# Helical contacts between a minibinder and a streptococcal regulator

The target was a helix-turn-helix transcriptional regulator from Streptococcus hyointestinalis.

Target sequence: MGNFLESLSEWIKQTVKAAIKELLDLERAKDGNGLMNIKETCEFLGISTSCFEEHYRYKAGFPKELPAKRWSRYAIIEWLKRQY

Starting binder sequence: SEEEAMRELQELTADEPVMDTEKSMRRFVILLIILLKIIKKGLNKKELEELGRQFSDFHADLKAGGASERHIRLIEVLIVVVGMLIGEVEKAEQ

A model of the two together, with the target as the first chain:
């Protein structure tokens, strides 16, 4: 069990690192401001609004809400880099 | 088996993008980060069950969207892994 969890953790870190790099590259190539309202942010993260409010929106280090209740896609992806 | 699961995960991600679309790649990343956090803070049955449901929903969406067999299989292996971890928590509680 211990070796399995350690191997699994390392596989996750390597896999997420590679995927996040690609996501950042794709985001840099997009036109537009990359700002999302609360509904778009929850869809982007694949979570419910309740989950977003409880676990993301106010968590220390999560990208700050901009005027008109919007969040930057690039900032959220950069924040994901720090979660693993 | 744990050994088989790790081998399959490595093989399924060795040489190619882990998902076909940006949206599926984001969803995959987020679910993996959740799994990593559960491992780091200690296995929790309720958290693992919720994660298993999220992977199952993702699996269904990938199939409905015509994702590659490699990516569908990757999620299938992760569902099995979550089930193995739930089983370990249940053994420890008894």
């Amino acid at each position: 069990m211990g070796n399995f969890l350690e191997s699994l953790s390392e596989w996750i870190k390597q896999t997420v690192k590679a995927a996040i790099k690609e996501l950042l590259d794709l985001e840099r190539a997009k036109d537009g401001n990359g700002l999302m309202n609360i509904k778009e942010t929850c869809e982007f993260l694949g979570i419910s609004t309740s989950c977003f409010e409880e676990h993301y929106r106010y968590k220390a280090g999560f990208p700050k809400e901009l005027p008109a209740k919007r969040w930057s896609r690039y900032a959220i992806i950069e924040w994901l880099k720090r979660q693993y | 088996s744990e050994e088989e699961a790790m081998r399959e995960l490595q093989e399924l991600t060795a040489d190619e993008p882990v998902m076909d679309t940006e949206k599926s790649m984001r969803r995959f990343v987020i679910l993996l980060i959740i799994l990593l956090k559960i491992i780091k803070k200690g296995l929790n049955k309720k958290e693992l069950e919720e994660l298993g449901r999220q992977f199952s929903d993702f699996h269904a969406d990938l199939k409905a969207g015509g994702a590659s067999e490699r990516h569908i299989r990757l999620i299938e292996v992760l569902i099995v892994v979550v089930g193995m971890l739930i089983g370990e928590v249940e053994k420890a509680e008894q």

All structures and binding outcomes described here were predicted by computation rather than measured.

## The two ends of binder helix 2

Trial 1 introduced L9->V + Q10->F + E22->H into the binder. L9 had lain against target W11 and made a backbone hydrogen bond to it, while Q10 only grazed it. Binder E22, early in helix 2, had touched target L26 and formed a salt bridge with K30. The mutations likely disfavored complex formation, according to the prediction, so the starting design remained the parent sequence. V9 and H22 still met target W11 and L26, respectively, but the hydrogen bond and salt bridge were gone, as was the contact of binder F28 with target T15. Any of these losses could have contributed.

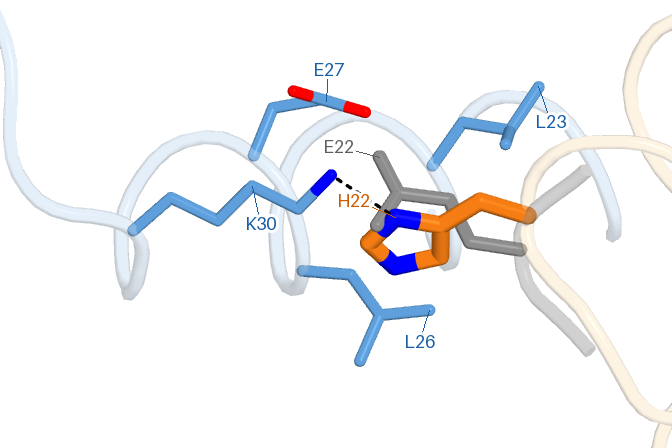
Binder E22->H, with the old side chain in gray, the new one in orange and target L23, L26, E27 and K30 in blue. In every panel, a dashed line is a polar contact in that particular model; the description keeps to bonds found in a majority of the models.

Trial 2 made L36->Y + G65->E + L85->F. L36, late in helix 2, had rested on target S9, I12, K13 and Y84. G65 in helix 3 had no stable contact, and L85 in helix 4 only brushed target M1, F4 and L5. Tighter binding was computed for this combination, which became the parent sequence. Y36 kept the same partners, E65 stayed off the interface, and F85 settled against target M1, F4, L5 and L8. Binder A5 also reached target F4. The aromatic rings may have filled space better than leucine, although no single mutation could be credited.

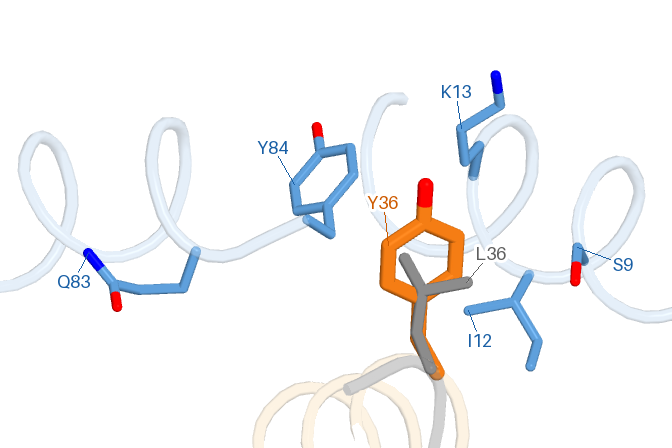
Binder L36->Y beside target S9, I12, K13, Q83 and Y84.

## The middle of helix 2 and the preceding loop

Trial 3 combined Q10->A + F28->E + V29->P. Q10 had skimmed target W11, while F28 and V29 had touched target T15 and I20, respectively. Bearing these substitutions, the binder was predicted to bind far less strongly, and it could not be placed reliably on the target. Proline lacks the amide hydrogen needed within a helix, and glutamate put a charge where a nonpolar ring had been. Either could have disrupted helix 2.

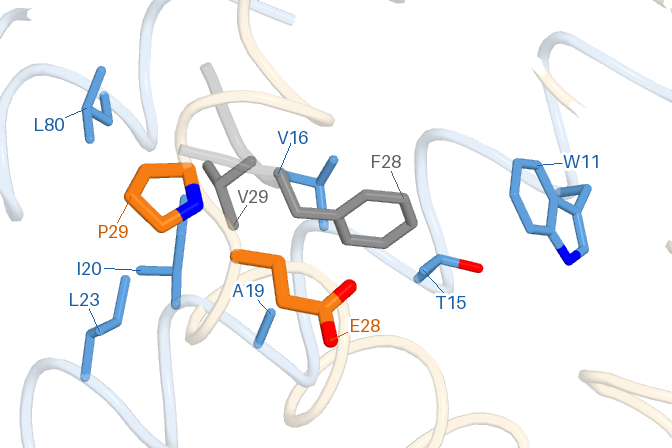
Binder V29->P + F28->E, overlaid on the parent's pose, near target W11, T15, V16 and I20.

Trial 4 tested D20->S at a loop position with no lasting target contact. Computationally, the binder carrying it bound comparably to the parent sequence, which was retained. Serine made no steady contact either, suggesting that the charge here mattered little.

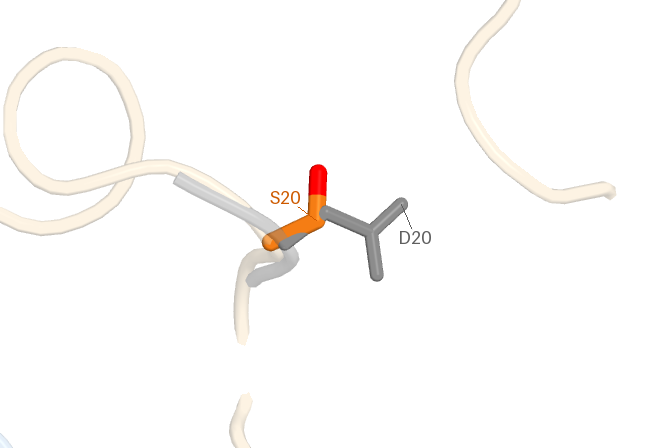
Binder D20->S, with no target residue near enough to draw.

Trial 5 made D15->N, neutralizing another loop residue outside the interface. For this variant, the predicted affinity held steady, and the mutation was not kept. N15 found no stable partner. Elsewhere, binder I30 gained a contact with target L80, without evident benefit.

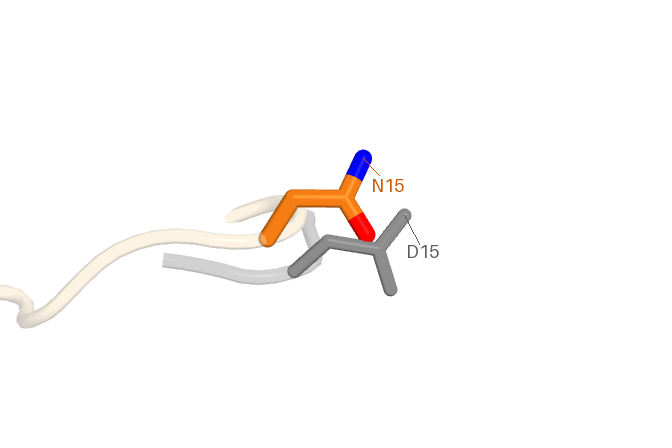
Binder D15->N, with no target residue within drawing range.

Trial 6 introduced V29->L, lengthening the side chain that met target I20. In the prediction, the mutation likely disfavored complex formation, and it was dropped. L29 touched target V16 as well as I20, and binder E22 gained target L23. Leucine normally suits a helix, so a plausible explanation was that this site had little room for even one extra carbon.

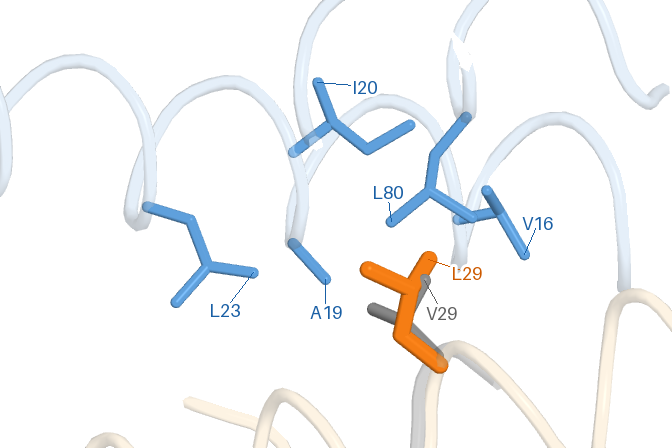
Binder V29->L among target V16, A19, I20, L23 and L80.

Trial 7 tested F28->W, enlarging the ring that lay on target T15. Essentially unaltered binding was computed, and the parent sequence stood. W28 kept T15 and reached target W11, while binder A5 lost target F4. Position 28 apparently had room for a larger aromatic group but gained little from it.

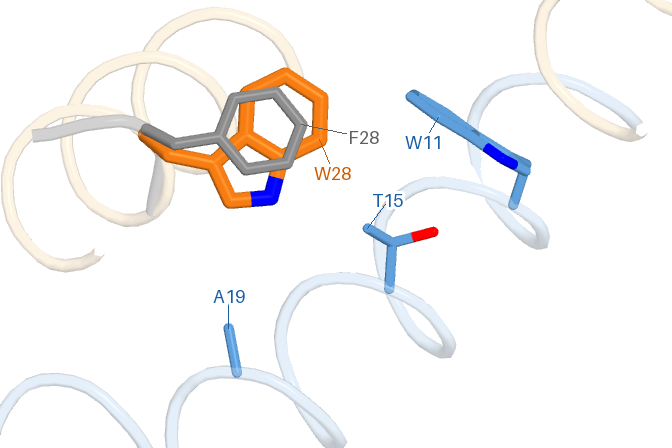
Binder F28->W beside target W11, T15 and A19.

## Around the target's amino terminus

Trial 8 made F85->K, replacing the ring that covered target M1, F4, L5 and L8. Bearing this substitution, the binder was predicted to bind with about the same strength, and F85 stayed. Lysine still touched target F4 and L5, perhaps through its hydrocarbon stem, though binder E2 lost target M1, and binder A5 and M84 lost F4. This tolerance suggested that the ring at 85 was not the main source of the gain in trial 2.

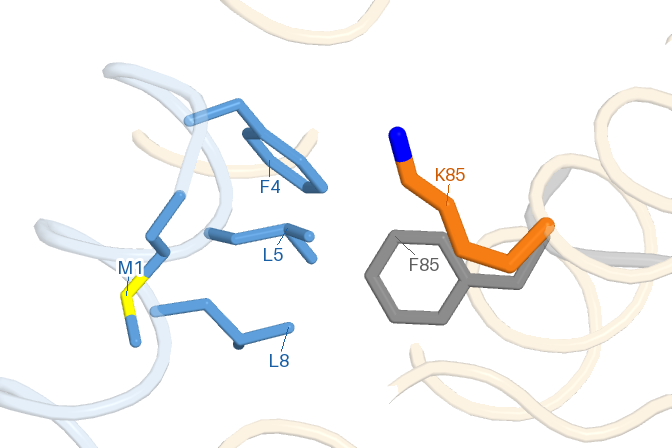
Binder F85->K beside target M1, F4, L5 and L8.

Trial 9 combined M6->Q + Y36->S + E88->I. M6 in helix 1 had spanned target F4, S7, L8 and W11, Y36 had covered target S9, I12, K13 and Y84, and E88 in helix 4 had touched target M1. Computationally, the variant bound unfavorably compared with the parent sequence. Q6 lost target L8 and W11, S36 kept only I12, and I88 still met M1. Binder I33 also lost target V16. The polar replacements at 6 and 36 probably buried less of the target's nonpolar surface.

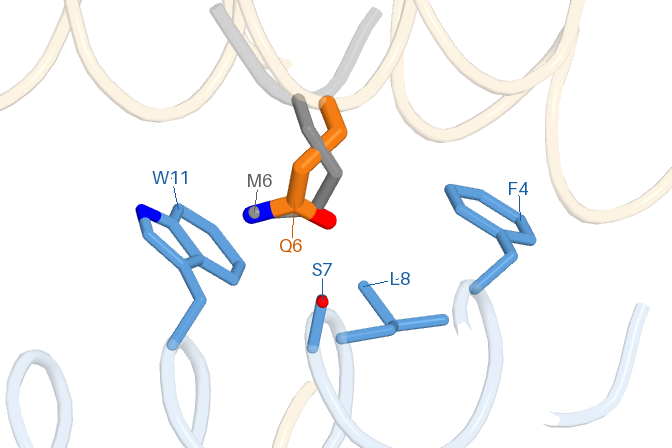
Binder M6->Q beside target F4, S7, L8 and W11.

## Along the contact face of helix 2

Trial 10 made E22->M + K37->N + I39->F. Binder E22 had paired with target K30, K37 had hydrogen-bonded to target Q83, and I39 had touched target L5 and L8. For this variant, the predicted affinity declined. M22 lay along target L23, L26, E27 and K30, N37 bonded to the backbone of Q83, and F39 added target S9 and I12. The broader contact may not have repaid the lost salt bridge, or the larger F39 may have crowded its site.

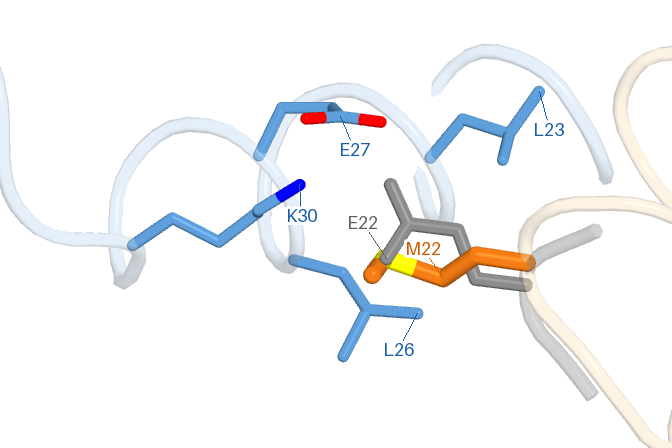
Binder E22->M beside target L23, L26, E27 and K30.

Trial 11 tested V29->Y at the position facing target I20. The prediction indicated that this likely disfavored complex formation severely, and no dependable bound arrangement emerged. As with leucine, excess bulk was a probable cause, here compounded by a hydroxyl group in nonpolar surroundings.

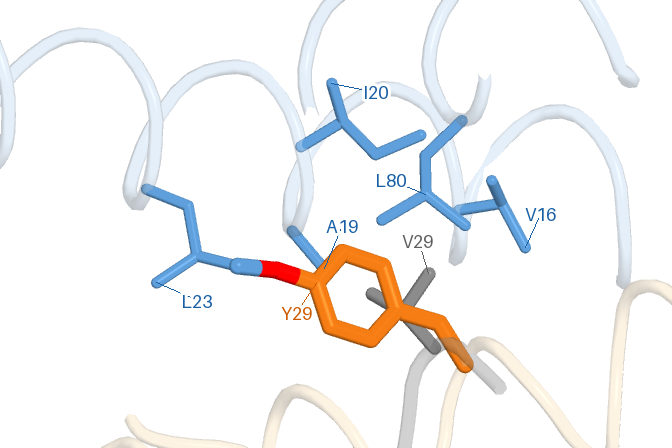
Binder V29->Y with target V16, A19, I20, L23 and L80.

Trial 12 combined E2->I + V29->F + Y36->F. E2 in helix 1 had touched target M1 and F4, V29 had met target I20, and Y36 had lain against target S9, I12, K13 and Y84. Far weaker binding was computed. I2 and F36 kept their predecessors' partners, while F29 spread across target V16, A19, I20, L23 and L80. Neighboring contacts shifted, with binder M25 losing target L23 and binder I33 losing target L80. The ring at 29 may have wedged the surfaces apart, consistent with the single mutations there.

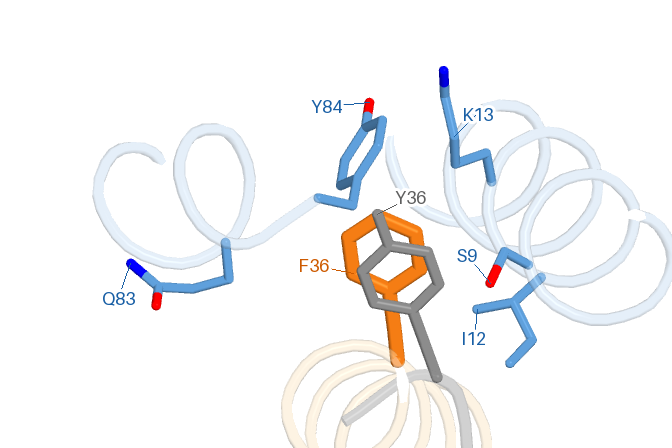
Binder Y36->F beside target S9, I12, K13, Q83 and Y84.

Trial 13 made E22->H + R26->F + F85->S. Binder E22 had formed the salt bridge to target K30, and R26 had touched target L23 and F44, hydrogen-bonding to the F44 backbone. F85 had covered the target's amino terminus. Bearing these substitutions, the binder was expected to bind less strongly, leaving the design from trial 2 as the parent sequence. F26 added target L45, I77 and L80, but both polar interactions disappeared, and S85 made no stable contact. The added nonpolar contact apparently did not offset these losses.

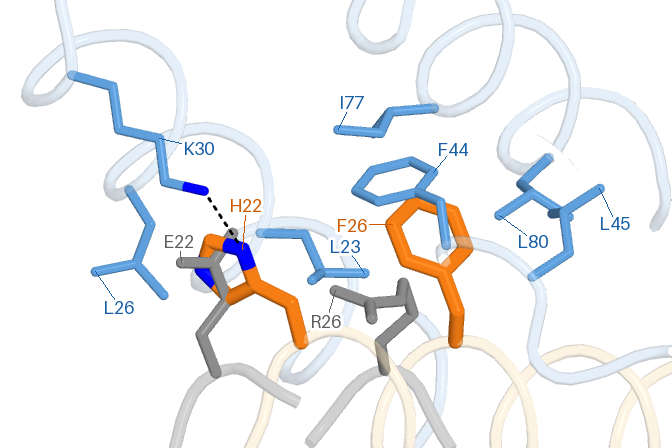
Binder R26->F + E22->H near target L23, L26, K30, F44, L45, I77 and L80.

## The periphery and the helix 1 contact with target W11

Trial 14 combined D20->S + K63->R + V80->R, in the loop, helix 3 and helix 4. None of the old residues had steadily touched the target. Computationally, the variant bound favorably compared with the parent sequence and replaced it. The new residues also stayed off the interface, so contacts did not explain the gain. D20->S alone had been neutral, which pointed tentatively to one or both arginines, or to the combination.

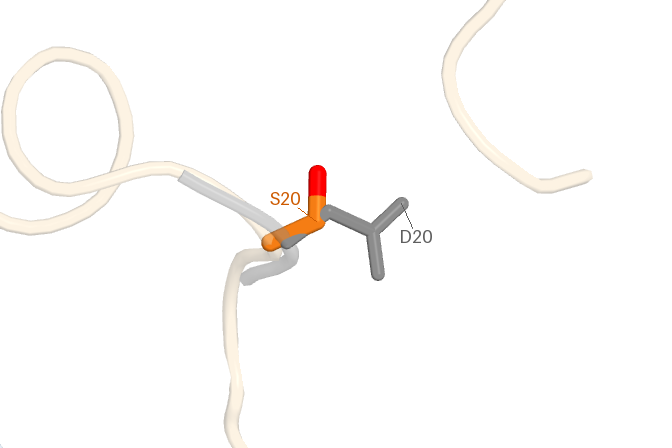
Binder D20->S, with no target residue close enough to appear.

Trial 15 tested L9->F, where leucine had leaned on target W11 and made a backbone hydrogen bond to it. The modelled affinity held steady, and leucine was retained. F9 touched target L8 and W11 but lacked the hydrogen bond, while binder L78 lost target W11 and binder E2 lost target M1. Gains and losses may have cancelled.

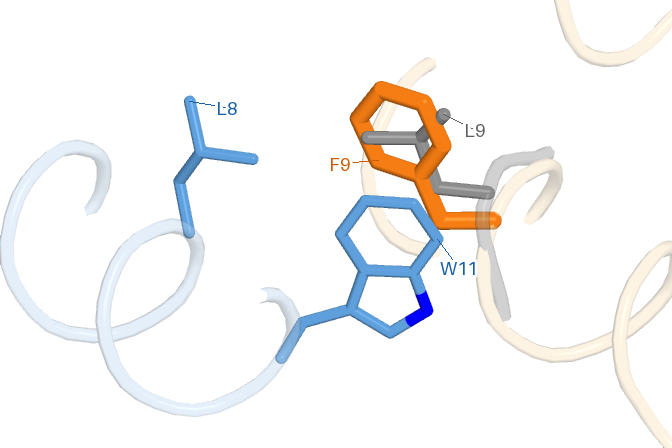
Binder L9->F beside target L8 and W11.

## The later turns of helix 2

Trial 16 made I34->E at a position with no stable target contact. By the prediction, this mutation likely favored complex formation, and it entered the parent sequence. E34 only grazed target Y56, and binder K37 lost its hydrogen bond to target Q83, so the contacts offered little explanation. Glutamate may have suited a partly exposed helical site better than isoleucine.

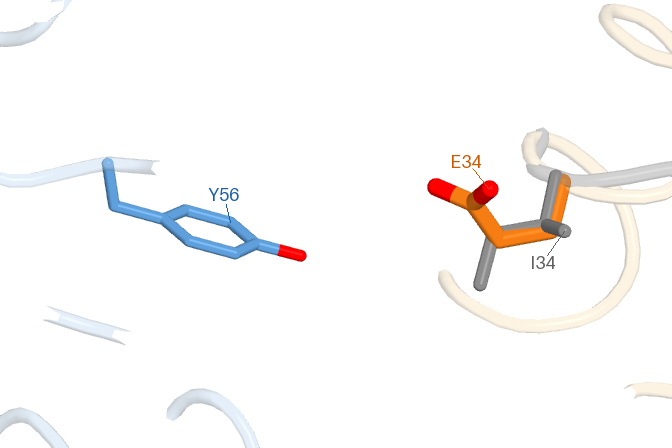
Binder I34->E near target Y56.

Trial 17 combined I33->L + K37->N + L74->Y. I33 had nestled among target V16, L80, Q83 and Y84, K37 had touched target Q83, and L74 in helix 4 had met target W11. Much weaker binding was computed, and the mutations were discarded. L33 and Y74 kept the same partners, but N37 disengaged, binder F28 lost target T15, and binder V29 lost target I20. Altered branching at 33 or added bulk at 74 may have shifted the seating of helix 2.

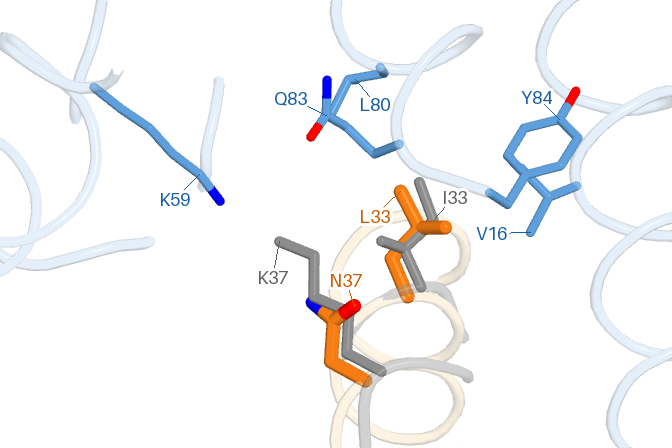
Binder I33->L + K37->N near target V16, K59, L80, Q83 and Y84.

Trial 18 made L32->V + E34->D + Y36->H. L32 had bridged target W11, I12, T15 and V16, E34 had brushed target Y56, and Y36 had covered target S9, I12, K13 and Y84. Bearing these substitutions, the binder was predicted to bind far less strongly than the parent sequence. V32 lost target W11 and T15, D34 made no steady contact, and H36 gained a hydrogen bond to target S9 but lost Y84. The smaller side chains probably left the interface underfilled.

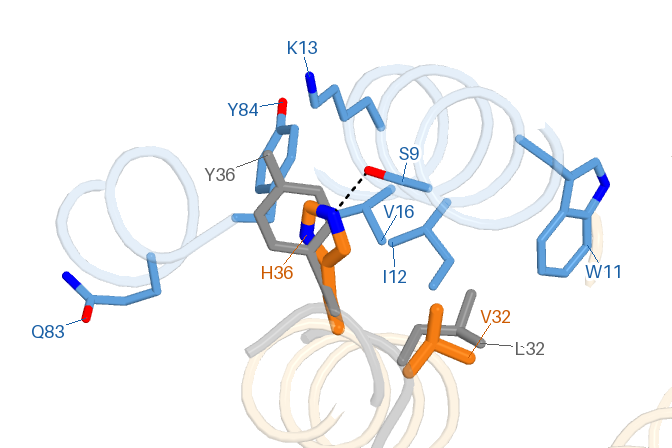
Binder Y36->H + L32->V near target S9, W11, I12, K13, V16 and Y84.

## The interface as a whole

The best design came from trial 16 and carried D20->S + I34->E + L36->Y + K63->R + G65->E + V80->R + L85->F. It was predicted to bind far better than the starting design, with a confidently modelled interface.

Final binder sequence: SEEEAMRELQELTADEPVMSTEKSMRRFVILLIELYKIIKKGLNKKELEELGRQFSDFHADLRAEGASERHIRLIEVLIRVVGMFIGEVEKAEQ

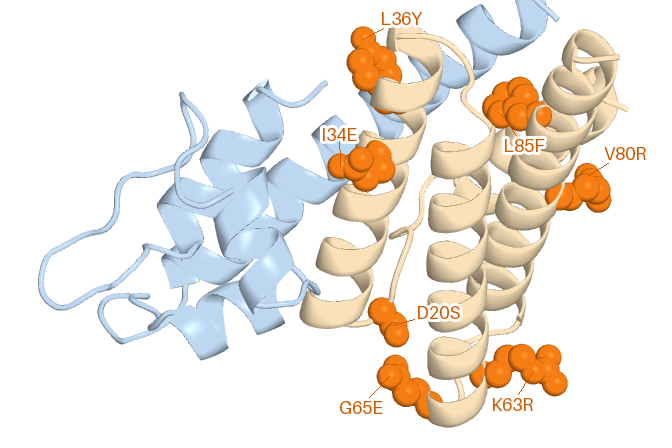
The final complex, with the target in pale blue, the binder in pale orange and side chains that differ from the start as orange spheres.

The predictions favored a closely fitted, largely nonpolar face on binder helix 2: a compact valine at 29 against target I20, leucine at 32 across target W11 to V16, isoleucine at 33 against target V16 and L80, and tyrosine at 36 reaching target Y84. Binder M6, L9, L74 and L78 supplied further nonpolar contact around target W11. Variants that gave up the salt bridge from binder E22 to target K30, or the hydrogen bond from binder R26 to the target F44 backbone, fared worse, although always alongside other mutations.

Binder positions 9 and 28 tolerated larger aromatic side chains, 85 tolerated lysine, and some predicted gains came with charged residues at or beyond the rim, most clearly E34. The predictions argued against bulk or proline at 29, against smaller or more polar replacements at 6, 32 and 36, and against taking additional contacts as evidence of a better fit.